Nanobody mutations against a HicB family antitoxin

Target, a type II toxin-antitoxin system HicB family antitoxin: MRKLTCYAWGRPGDWEAICVDYDLPAQGETLDEVRRELADAVDTYLEYVADLPASERQAFLNRKAPLSLRLRLSLESKASQVLTALRLTSDRGGLARARFVVTPTA

Starting nanobody (the binder), numbered sequentially: QVQLVESGGGLVQPRGSLRLSCAASGFTSNNYIISWYRQAPGKEREMVSTIFRSIPWTNYSDSVKGRFTISRDNAKNTVYLHMNSLKPEDTAVYYCNAWHKGIKPWGQGTQVTVSS

Here is the predicted structure of the unmutated complex.
Amino acid sequence: MRKLTCYAWGRPGDWEAICVDYDLPAQGETLDEVRRELADAVDTYLEYVADLPASERQAFLNRKAPLSLRLRLSLESKASQVLTALRLTSDRGGLARARFVVTPTA
Amino acid sequence: QVQLVESGGGLVQPRGSLRLSCAASGFTSNNYIISWYRQAPGKEREMVSTIFRSIPWTNYSDSVKGRFTISRDNAKNTVYLHMNSLKPEDTAVYYCNAWHKGIKPWGQGTQVTVSS
Repeated sequence: MRKLTCYAWGRPGDWEAICVDYDLPAQGETLDEVRRELADAVDTYLEYVADLPASERQAFLNRKAPLSLRLRLSLESKASQVLTALRLTSDRGGLARARFVVTPTA
Repeated sequence: QVQLVESGGGLVQPRGSLRLSCAASGFTSNNYIISWYRQAPGKEREMVSTIFRSIPWTNYSDSVKGRFTISRDNAKNTVYLHMNSLKPEDTAVYYCNAWHKGIKPWGQGTQVTVSS
């Protein structure tokens, strides 16, 4: 099973996520919802790609999010994790961030 | 029962514009993928652009990037291909195709001719 790198950010009622391995976005009202929507989108995407003629598949399998975005999301996620571990983040409302893995079911 | 109907093809001069429409009916779900393909005489059918109905994701072949835009109107179950800066090599029959859980209906095609 291949593991896909994903990021989410948002606040209650307004979450966004991306799977950077295929540049696939999702939106949701909660972190749990946007994680599920993204996992479903990944499964649909990969199922669709597997059903394409072989000559068409590589354009979809090699379509990662731009490098600059991948680096920014990675750095922002690490900074958030460090601040949370050091208890330096505000417990007041702010933009929450998460990094997570999606494992395709196919 | 799933049907796709293309429209908007025609004869256009180079550097001109056209908007193709793909009207879908018979789907009971929002979770499908629409693609535009084209086939010129004597050539294999090639993918032009793809759009998900359910998420904000689109894709373009290298030959049309920057010139064509795919969009959707979910209320009308219609996908558009906005073609700008048209070239004679864009001359082809344009087909829309839908994918939903292995079901892959095709439309009848619409002819686009870019005169030299």

However plausible they look, all structures and binding effects here are computed predictions, not measurements.

Step 1. Relative to the starting sequence, mutating CDR2 isoleucine 55 to aspartate seems, in the model, to strongly disfavor complex formation. Ile55 rests against Ala41 on a target helix, whereas the variant has no reliable placement. A charged carboxylate probably suits this nonpolar contact poorly. The starting design remains the parent sequence, which changes only when a variant improves on it.

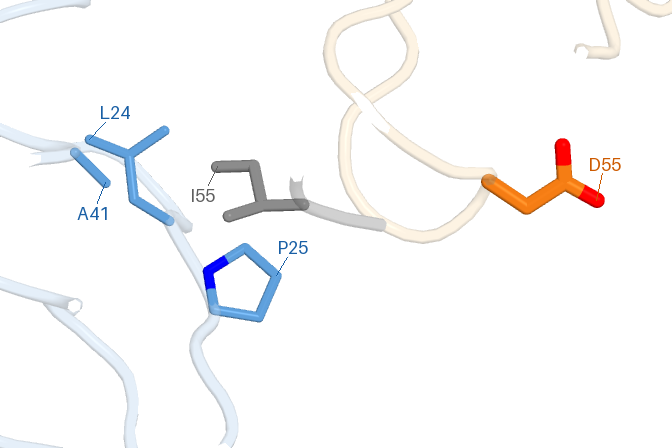
Isoleucine 55 to aspartate, overlaid on the earlier pose near target Leu24, Pro25 and Ala41, with the old side chain gray, the new one orange and target residues blue. Each close-up shows one of several predicted models, with close polar atoms joined by dashes; the description keeps to bonds found in a majority of the models.

Step 2. Binding is evaluated for CDR2 phenylalanine 52 to tryptophan, which hurts predicted binding. Phe52 lies against target Tyr45, and the larger indole also reaches Leu24 and Ala41. However, the binder shifts, and its Ser35, Met47 and Ile55 lose their contacts, while Thr50 gains a hydrogen bond to target Tyr48. The extra bulk seems to cost more than it adds.

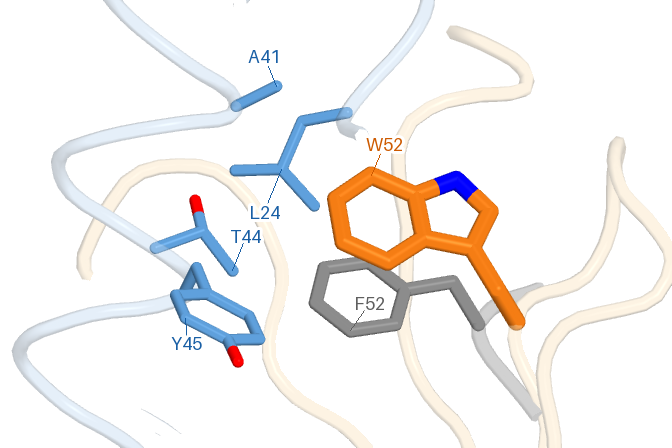
Phenylalanine 52 to tryptophan, with target Leu24, Ala41 and Tyr45.

Step 3. Engineered together into CDR2, phenylalanine 52 to leucine, isoleucine 55 to glycine, proline 56 to glycine and threonine 58 to glutamate greatly loosen predicted binding. The original residues meet target Tyr45, Ala41, Pro25 and Arg63, respectively, and no dependable complex emerges without them. Paired glycines remove nonpolar surface and may make the loop floppy, but no single mutation can be blamed.

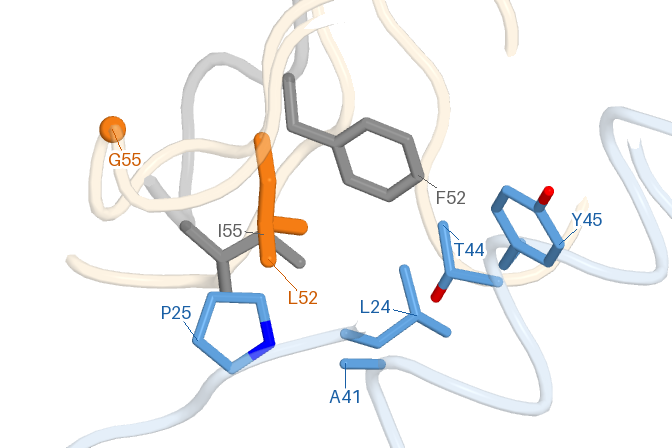
Phenylalanine 52 to leucine and isoleucine 55 to glycine, with target Ala41 and Tyr45.

Step 4. Asparagine 30 to serine (CDR1), proline 56 to alanine (CDR2), tryptophan 99 to tyrosine and histidine 100 to glycine (both CDR3) together impair predicted binding. Tyr99 keeps tryptophan's contacts with target Glu47, Tyr48 and Asp51, but Ala56 loses proline's contact with target Pro25. Binder positions 30 and 100 make little contact before or after. The pose shifts, bringing binder Asn31 to target Glu37 and Ala41 while disengaging binder Ser35, Met47 and Ile55, which may explain the decline.

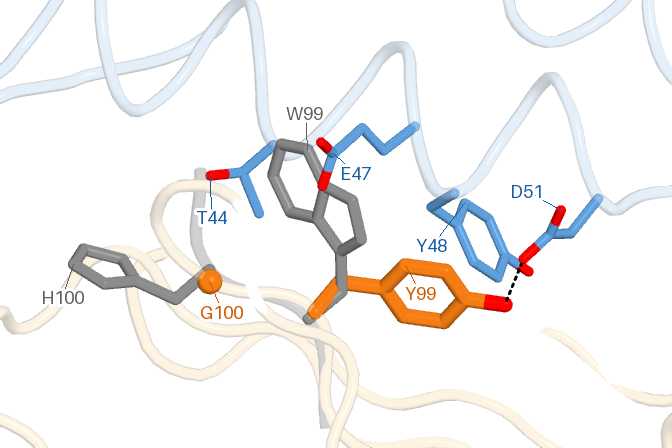
Tryptophan 99 to tyrosine and histidine 100 to glycine, with the old binder overlaid on the new pose, near target Glu47, Tyr48 and Asp51.

Step 5. Should the binder carry threonine 50 to tryptophan, tryptophan 57 to valine, asparagine 59 to methionine and tryptophan 99 to valine, its affinity is expected to fall. The parent's Trp57 in CDR2 spans target Leu24, Pro25, Tyr45, Phe60 and Arg63, while its Thr50 and Asn59 only graze the target. Valines likely cannot cover the surface that Trp57 and Trp99 do, though the variant's placement is too uncertain to tell.

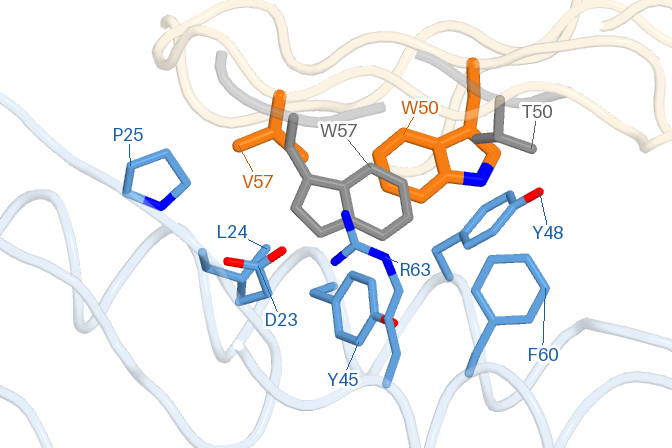
Tryptophan 57 to valine and threonine 50 to tryptophan, with target Tyr45, Tyr48, Phe60 and Arg63.

Step 6. If the binder undergoes isoleucine 55 to leucine, tryptophan 57 to glutamate, tryptophan 99 to phenylalanine and lysine 104 to glutamate, its complex is predicted to form much less readily. No trustworthy pose results. In the parent sequence, CDR3 Lys104 forms a salt bridge with target Asp51, which also hydrogen-bonds to binder Trp99. Glutamate would repel Asp51 and phenylalanine has no side-chain donor, both plausible contributors.

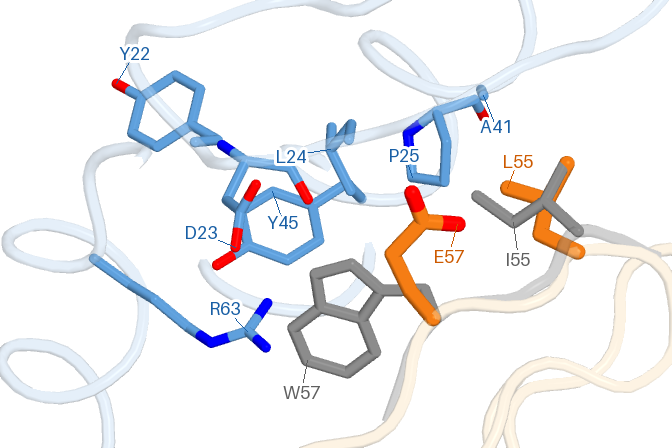
Tryptophan 57 to glutamate and isoleucine 55 to leucine, overlaid on the earlier pose near target Leu24, Pro25 and Arg63.

Step 7. Relative to the parent sequence, phenylalanine 52 to tyrosine seems to disfavor formation of the modelled complex. The ring trades target Tyr45 for Leu24, and binder Ile55 leaves target Ala41. As with tryptophan, the site apparently has little tolerance for anything larger or more polar than phenylalanine.

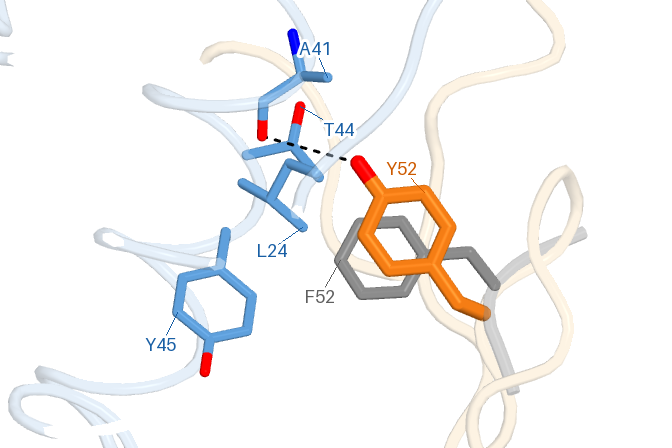
Phenylalanine 52 to tyrosine, with target Leu24, Ala41 and Tyr45.

Step 8. Binding is evaluated for CDR2 asparagine 59 to leucine, which helps predicted binding. Asn59 only brushes target Phe60 and Arg63, whereas leucine settles against Phe60, a nonpolar pairing that likely explains the gain. Binder Thr50 also reaches Phe60, and Trp57 hydrogen-bonds to the backbone of target Tyr22, though Ile55 and Trp99 lose some packing. This becomes the parent sequence.

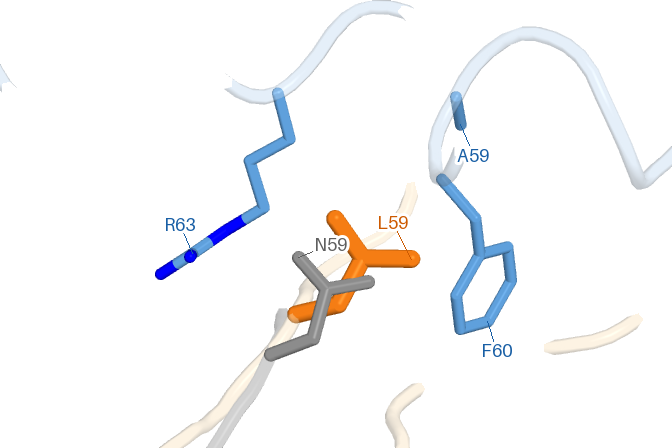
Asparagine 59 to leucine, with target Phe60 and Arg63.

Step 9. Engineered into the parent sequence, the tryptophan 57 to asparagine mutation sharply loosens predicted binding. The indole's contacts with target Tyr22, Leu24, Tyr45, Phe60 and Arg63 give way to no credible pose. A small, neutral amide presumably offers nothing to make up for that lost surface.

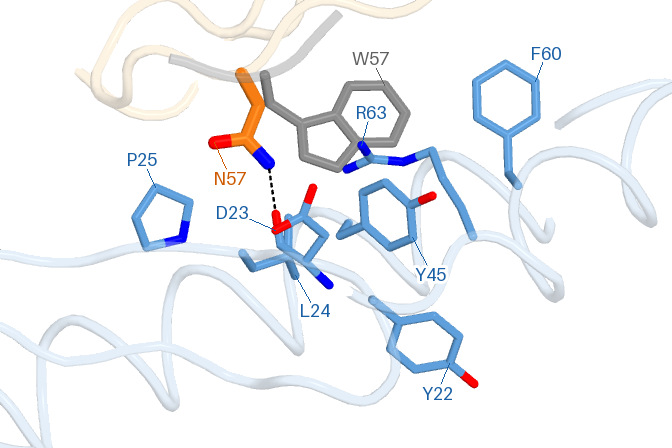
Tryptophan 57 to asparagine, with target Tyr22, Leu24, Tyr45, Phe60 and Arg63.

Step 10. Isoleucine 34 to leucine (CDR1), tryptophan 57 to aspartate, tryptophan 99 to tyrosine and lysine 101 to arginine (CDR3) together improve predicted binding. Asp57 gives up much of the indole's surface but forms a salt bridge with target Arg63. Where Lys101 only skimmed target Glu47, Arg101 pairs with Asp40, Asp43 and Glu47. Tyr99 hydrogen-bonds to target Glu47 in place of Asp51, and Leu34, like Ile34, makes no lasting contact. The pose shifts, engaging binder Asn31 and releasing Ser35, Tyr37 and Met47. Matched charges plausibly help, although no mutation is isolated, and all four enter the parent sequence.

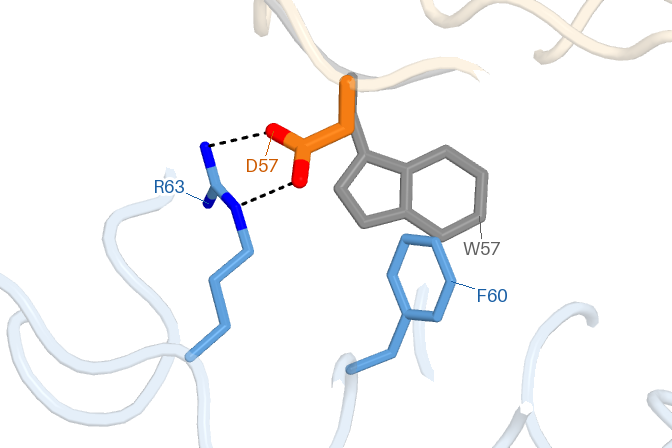
Tryptophan 57 to aspartate, with the old binder overlaid on the new pose, near target Phe60 and Arg63.

Step 11. Should the binder carry aspartate 57 to tyrosine, its predicted affinity falls steeply. Tyrosine still touches target Phe60 but loses Arg63 and the salt bridge, while binder Leu59 leaves target Leu52. Although tryptophan served here earlier, the current arrangement seems to depend on the negative charge.

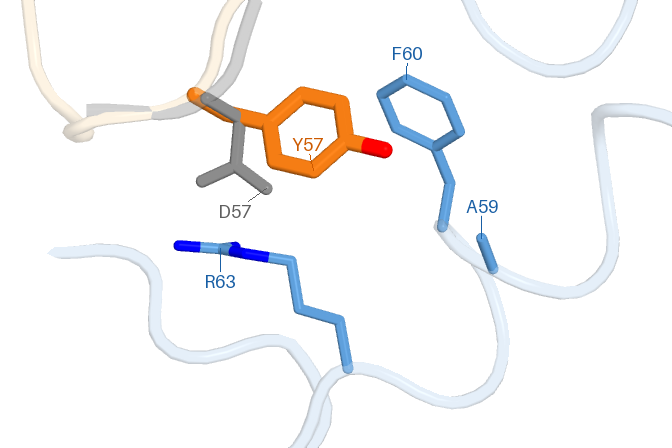
Aspartate 57 to tyrosine, with target Phe60 and Arg63.

Step 12. If the binder undergoes tyrosine 99 to alanine, its complex is expected to form far less readily. Tyr99 lies against target Thr44 and hydrogen-bonds to Glu47, but alanine scarcely reaches Thr44. Binder His100 also loses target Asp40 and Thr44, and a regained salt bridge between binder Lys104 and target Asp51 does not compensate. The ring probably both covers the helix and supports CDR3.

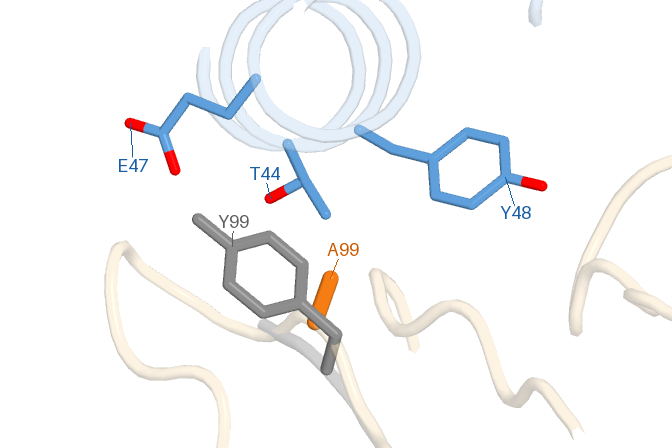
Tyrosine 99 to alanine, with target Thr44, Glu47 and Tyr48.

Step 13. Relative to the parent sequence, leucine 59 to tyrosine seems to favor formation of the modelled complex. Leucine touches target Tyr48, Leu52 and Phe60. Tyrosine keeps the latter two and extends to Glu56, while framework Met47 of the binder gains target Tyr48, Asp51 and Leu52. This broader packing apparently outweighs the hydrogen bonds that binder Tyr99 and His100 lose to target Glu47 and Asp40. Tyr59 joins the parent sequence.

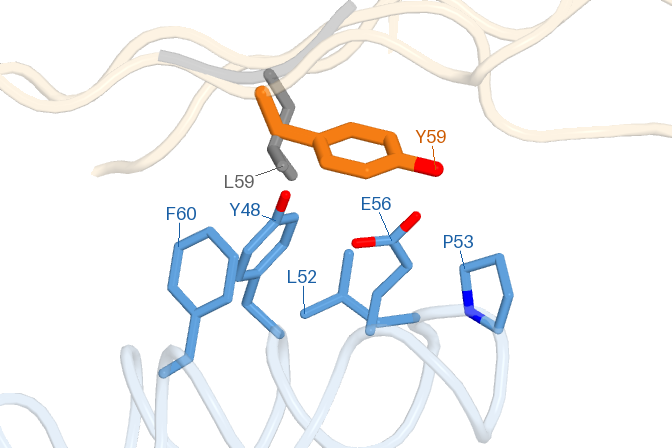
Leucine 59 to tyrosine, with target Tyr48, Leu52, Glu56 and Phe60.

Step 14. Binding is evaluated for isoleucine 55 to alanine, which badly hurts predicted binding. Ile55 now sits against Leu24 and Pro25 on a target strand and Arg63 in a loop, and alanine retains only Pro25. Binder Asp57 also ends up near the like-charged target Asp23. A methyl group appears too small to fill this site.

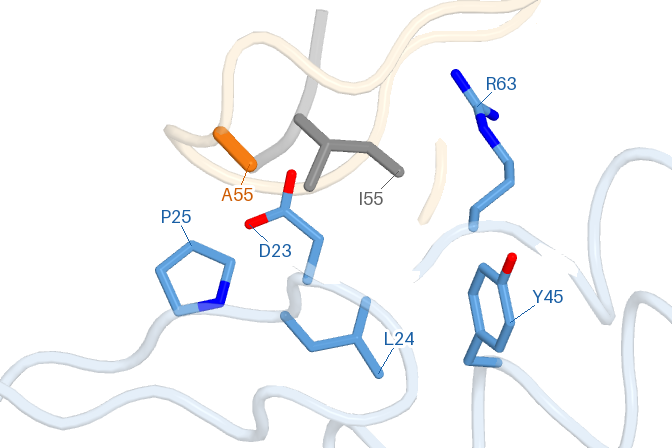
Isoleucine 55 to alanine, with target Asp23, Leu24, Pro25 and Arg63.

Step 15. Engineered into the parent sequence, the isoleucine 55 to asparagine mutation greatly loosens predicted binding. Asparagine loses target Leu24 and Pro25 and makes only glancing contact with Arg63. It is closer to isoleucine in size than alanine is, so the site seems to need nonpolar character as well as bulk.

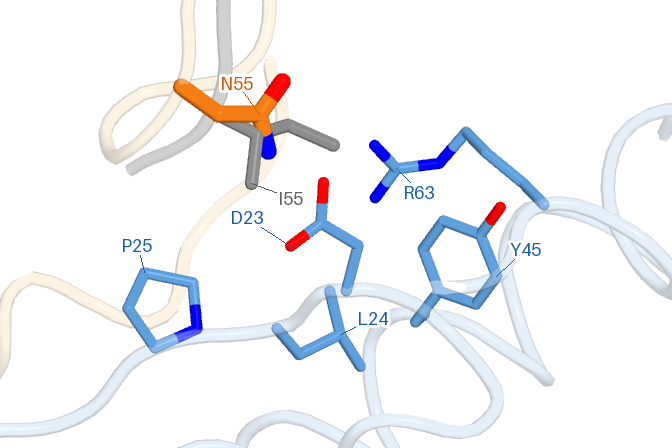
Isoleucine 55 to asparagine, with target Leu24, Pro25 and Arg63.

Step 16. Asparagine 31 to serine, isoleucine 55 to leucine, tyrosine 59 to asparagine and histidine 100 to aspartate together impair predicted binding. Leu55 keeps isoleucine's partners, but Ser31 in CDR1 loses the hydrogen bonds to target Glu37 and Asp40. Asn59 gains one to target Tyr48 while surrendering Leu52 and Glu56, and Asp100 drops histidine's faint contact with target Thr44. The losses at binder positions 31 and 59 are likely contributors, though neither is tested alone here.

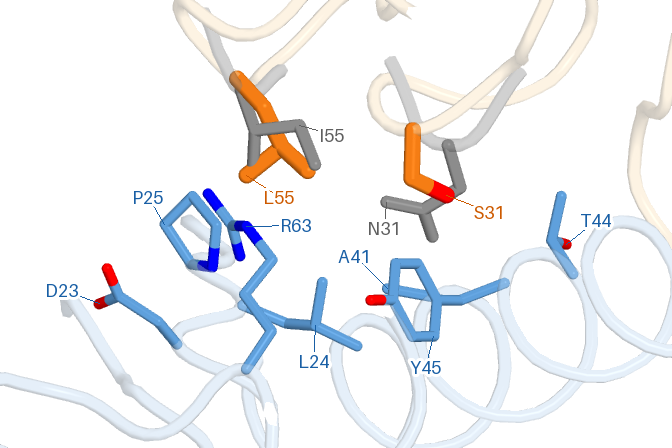
Isoleucine 55 to leucine and asparagine 31 to serine, with target Leu24, Pro25, Ala41 and Arg63.

Step 17. Should the binder carry lysine 104 to arginine, its affinity is predicted to fall sharply. Arginine keeps the salt bridge to target Asp51 but loses lysine's packing against Glu47. Binder Arg101 parts from target Glu37, and binder Ile55 from target Arg63, while binder Tyr59 gains a hydrogen bond to target Glu56. These modest changes do not fully explain so large a drop.

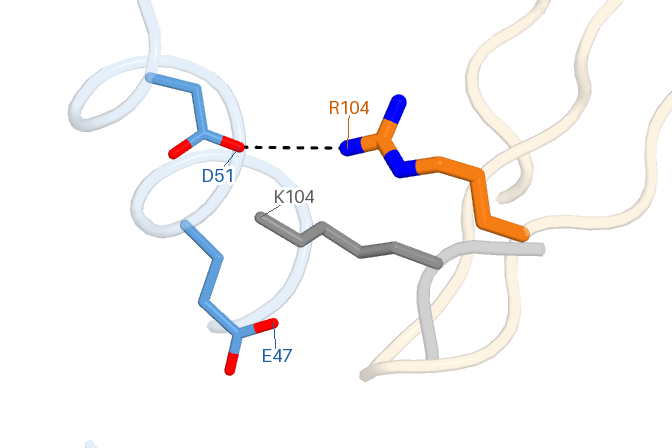
Lysine 104 to arginine, with target Glu47 and Asp51.

Step 18. If the binder undergoes phenylalanine 52 to serine, serine 54 to glycine, isoleucine 55 to methionine and tyrosine 99 to leucine, its complex is expected to form much less readily. The model cannot place it with confidence. In the parent sequence, Phe52 meets target Tyr45, Tyr48 and Phe60, and Tyr99 meets target Glu47, Tyr48 and Asp51. Removing both rings may be responsible, but the changes to the well-packed Ile55 and peripheral Ser54 could contribute.

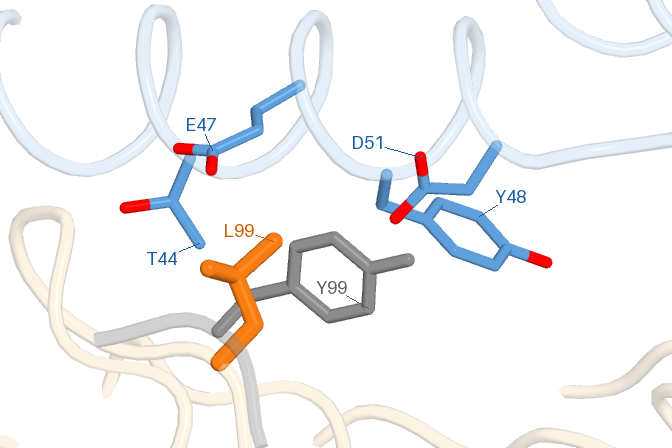
Tyrosine 99 to leucine, with target Glu47, Tyr48 and Asp51.

Step 19. Relative to the parent sequence, aspartate 57 to glutamate seems to leave predicted complex formation essentially unaffected. Both side chains lie against target Arg63 and form a salt bridge with it, suggesting that charge matters more than length. The failure in step 6 therefore need not reflect its Glu57. Asp57 is retained.

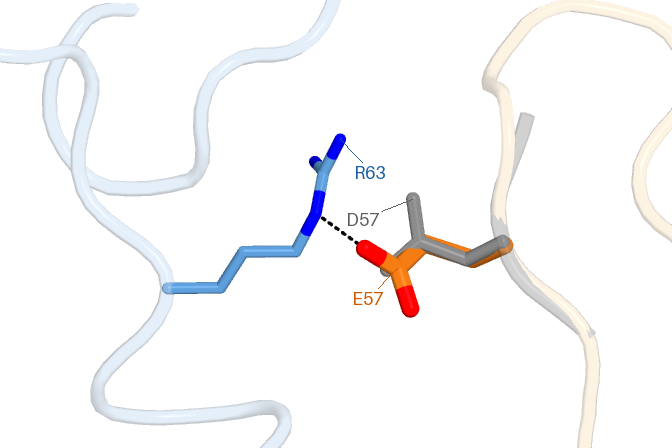
Aspartate 57 to glutamate, with target Arg63.

The best design comes from step 13 and carries Leu34, Asp57, Tyr59, Tyr99 and Arg101. Its interface is confidently modelled, and it is predicted to bind far better than the starting nanobody.

Final sequence: QVQLVESGGGLVQPRGSLRLSCAASGFTSNNYILSWYRQAPGKEREMVSTIFRSIPDTYYSDSVKGRFTISRDNAKNTVYLHMNSLKPEDTAVYYCNAYHRGIKPWGQGTQVTVSS

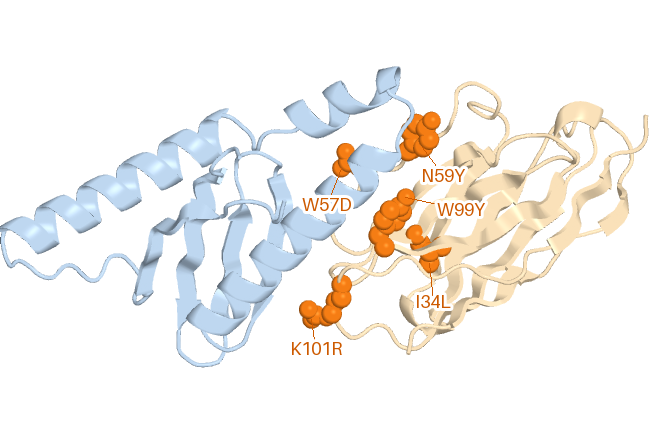
The whole final complex, with the target pale blue, the binder pale orange and side chains that differ from the start as orange spheres.

The predictions favor a binder that covers this target's nonpolar surface and matches the charges around it. In CDR2, that means phenylalanine at 52 against target Tyr45, Tyr48 and Phe60, and a bulky aliphatic residue such as isoleucine at 55 against target Leu24 and Pro25. Position 57 suits aspartate or glutamate, facing target Arg63. At 59, leucine improves on asparagine, and tyrosine does better still against target Leu52 and Phe60. Binder Ile33, Met47 and Thr50 complete the packing around target Tyr48.

Along the acidic target helix, the favored design places an aromatic hydrogen-bond donor at 99 and lysine at 104, both by Asp51. Its Asn31 and Arg101 engage target Glu37 and Asp40, although neither is tested alone.

The predictions argue against larger rings at binder position 52, small or polar residues at 55, asparagine or tyrosine at 57, alanine at 99 and arginine at 104. They also caution against judging a mutation by its own contacts, since a side chain can gain partners while its neighbors lose theirs.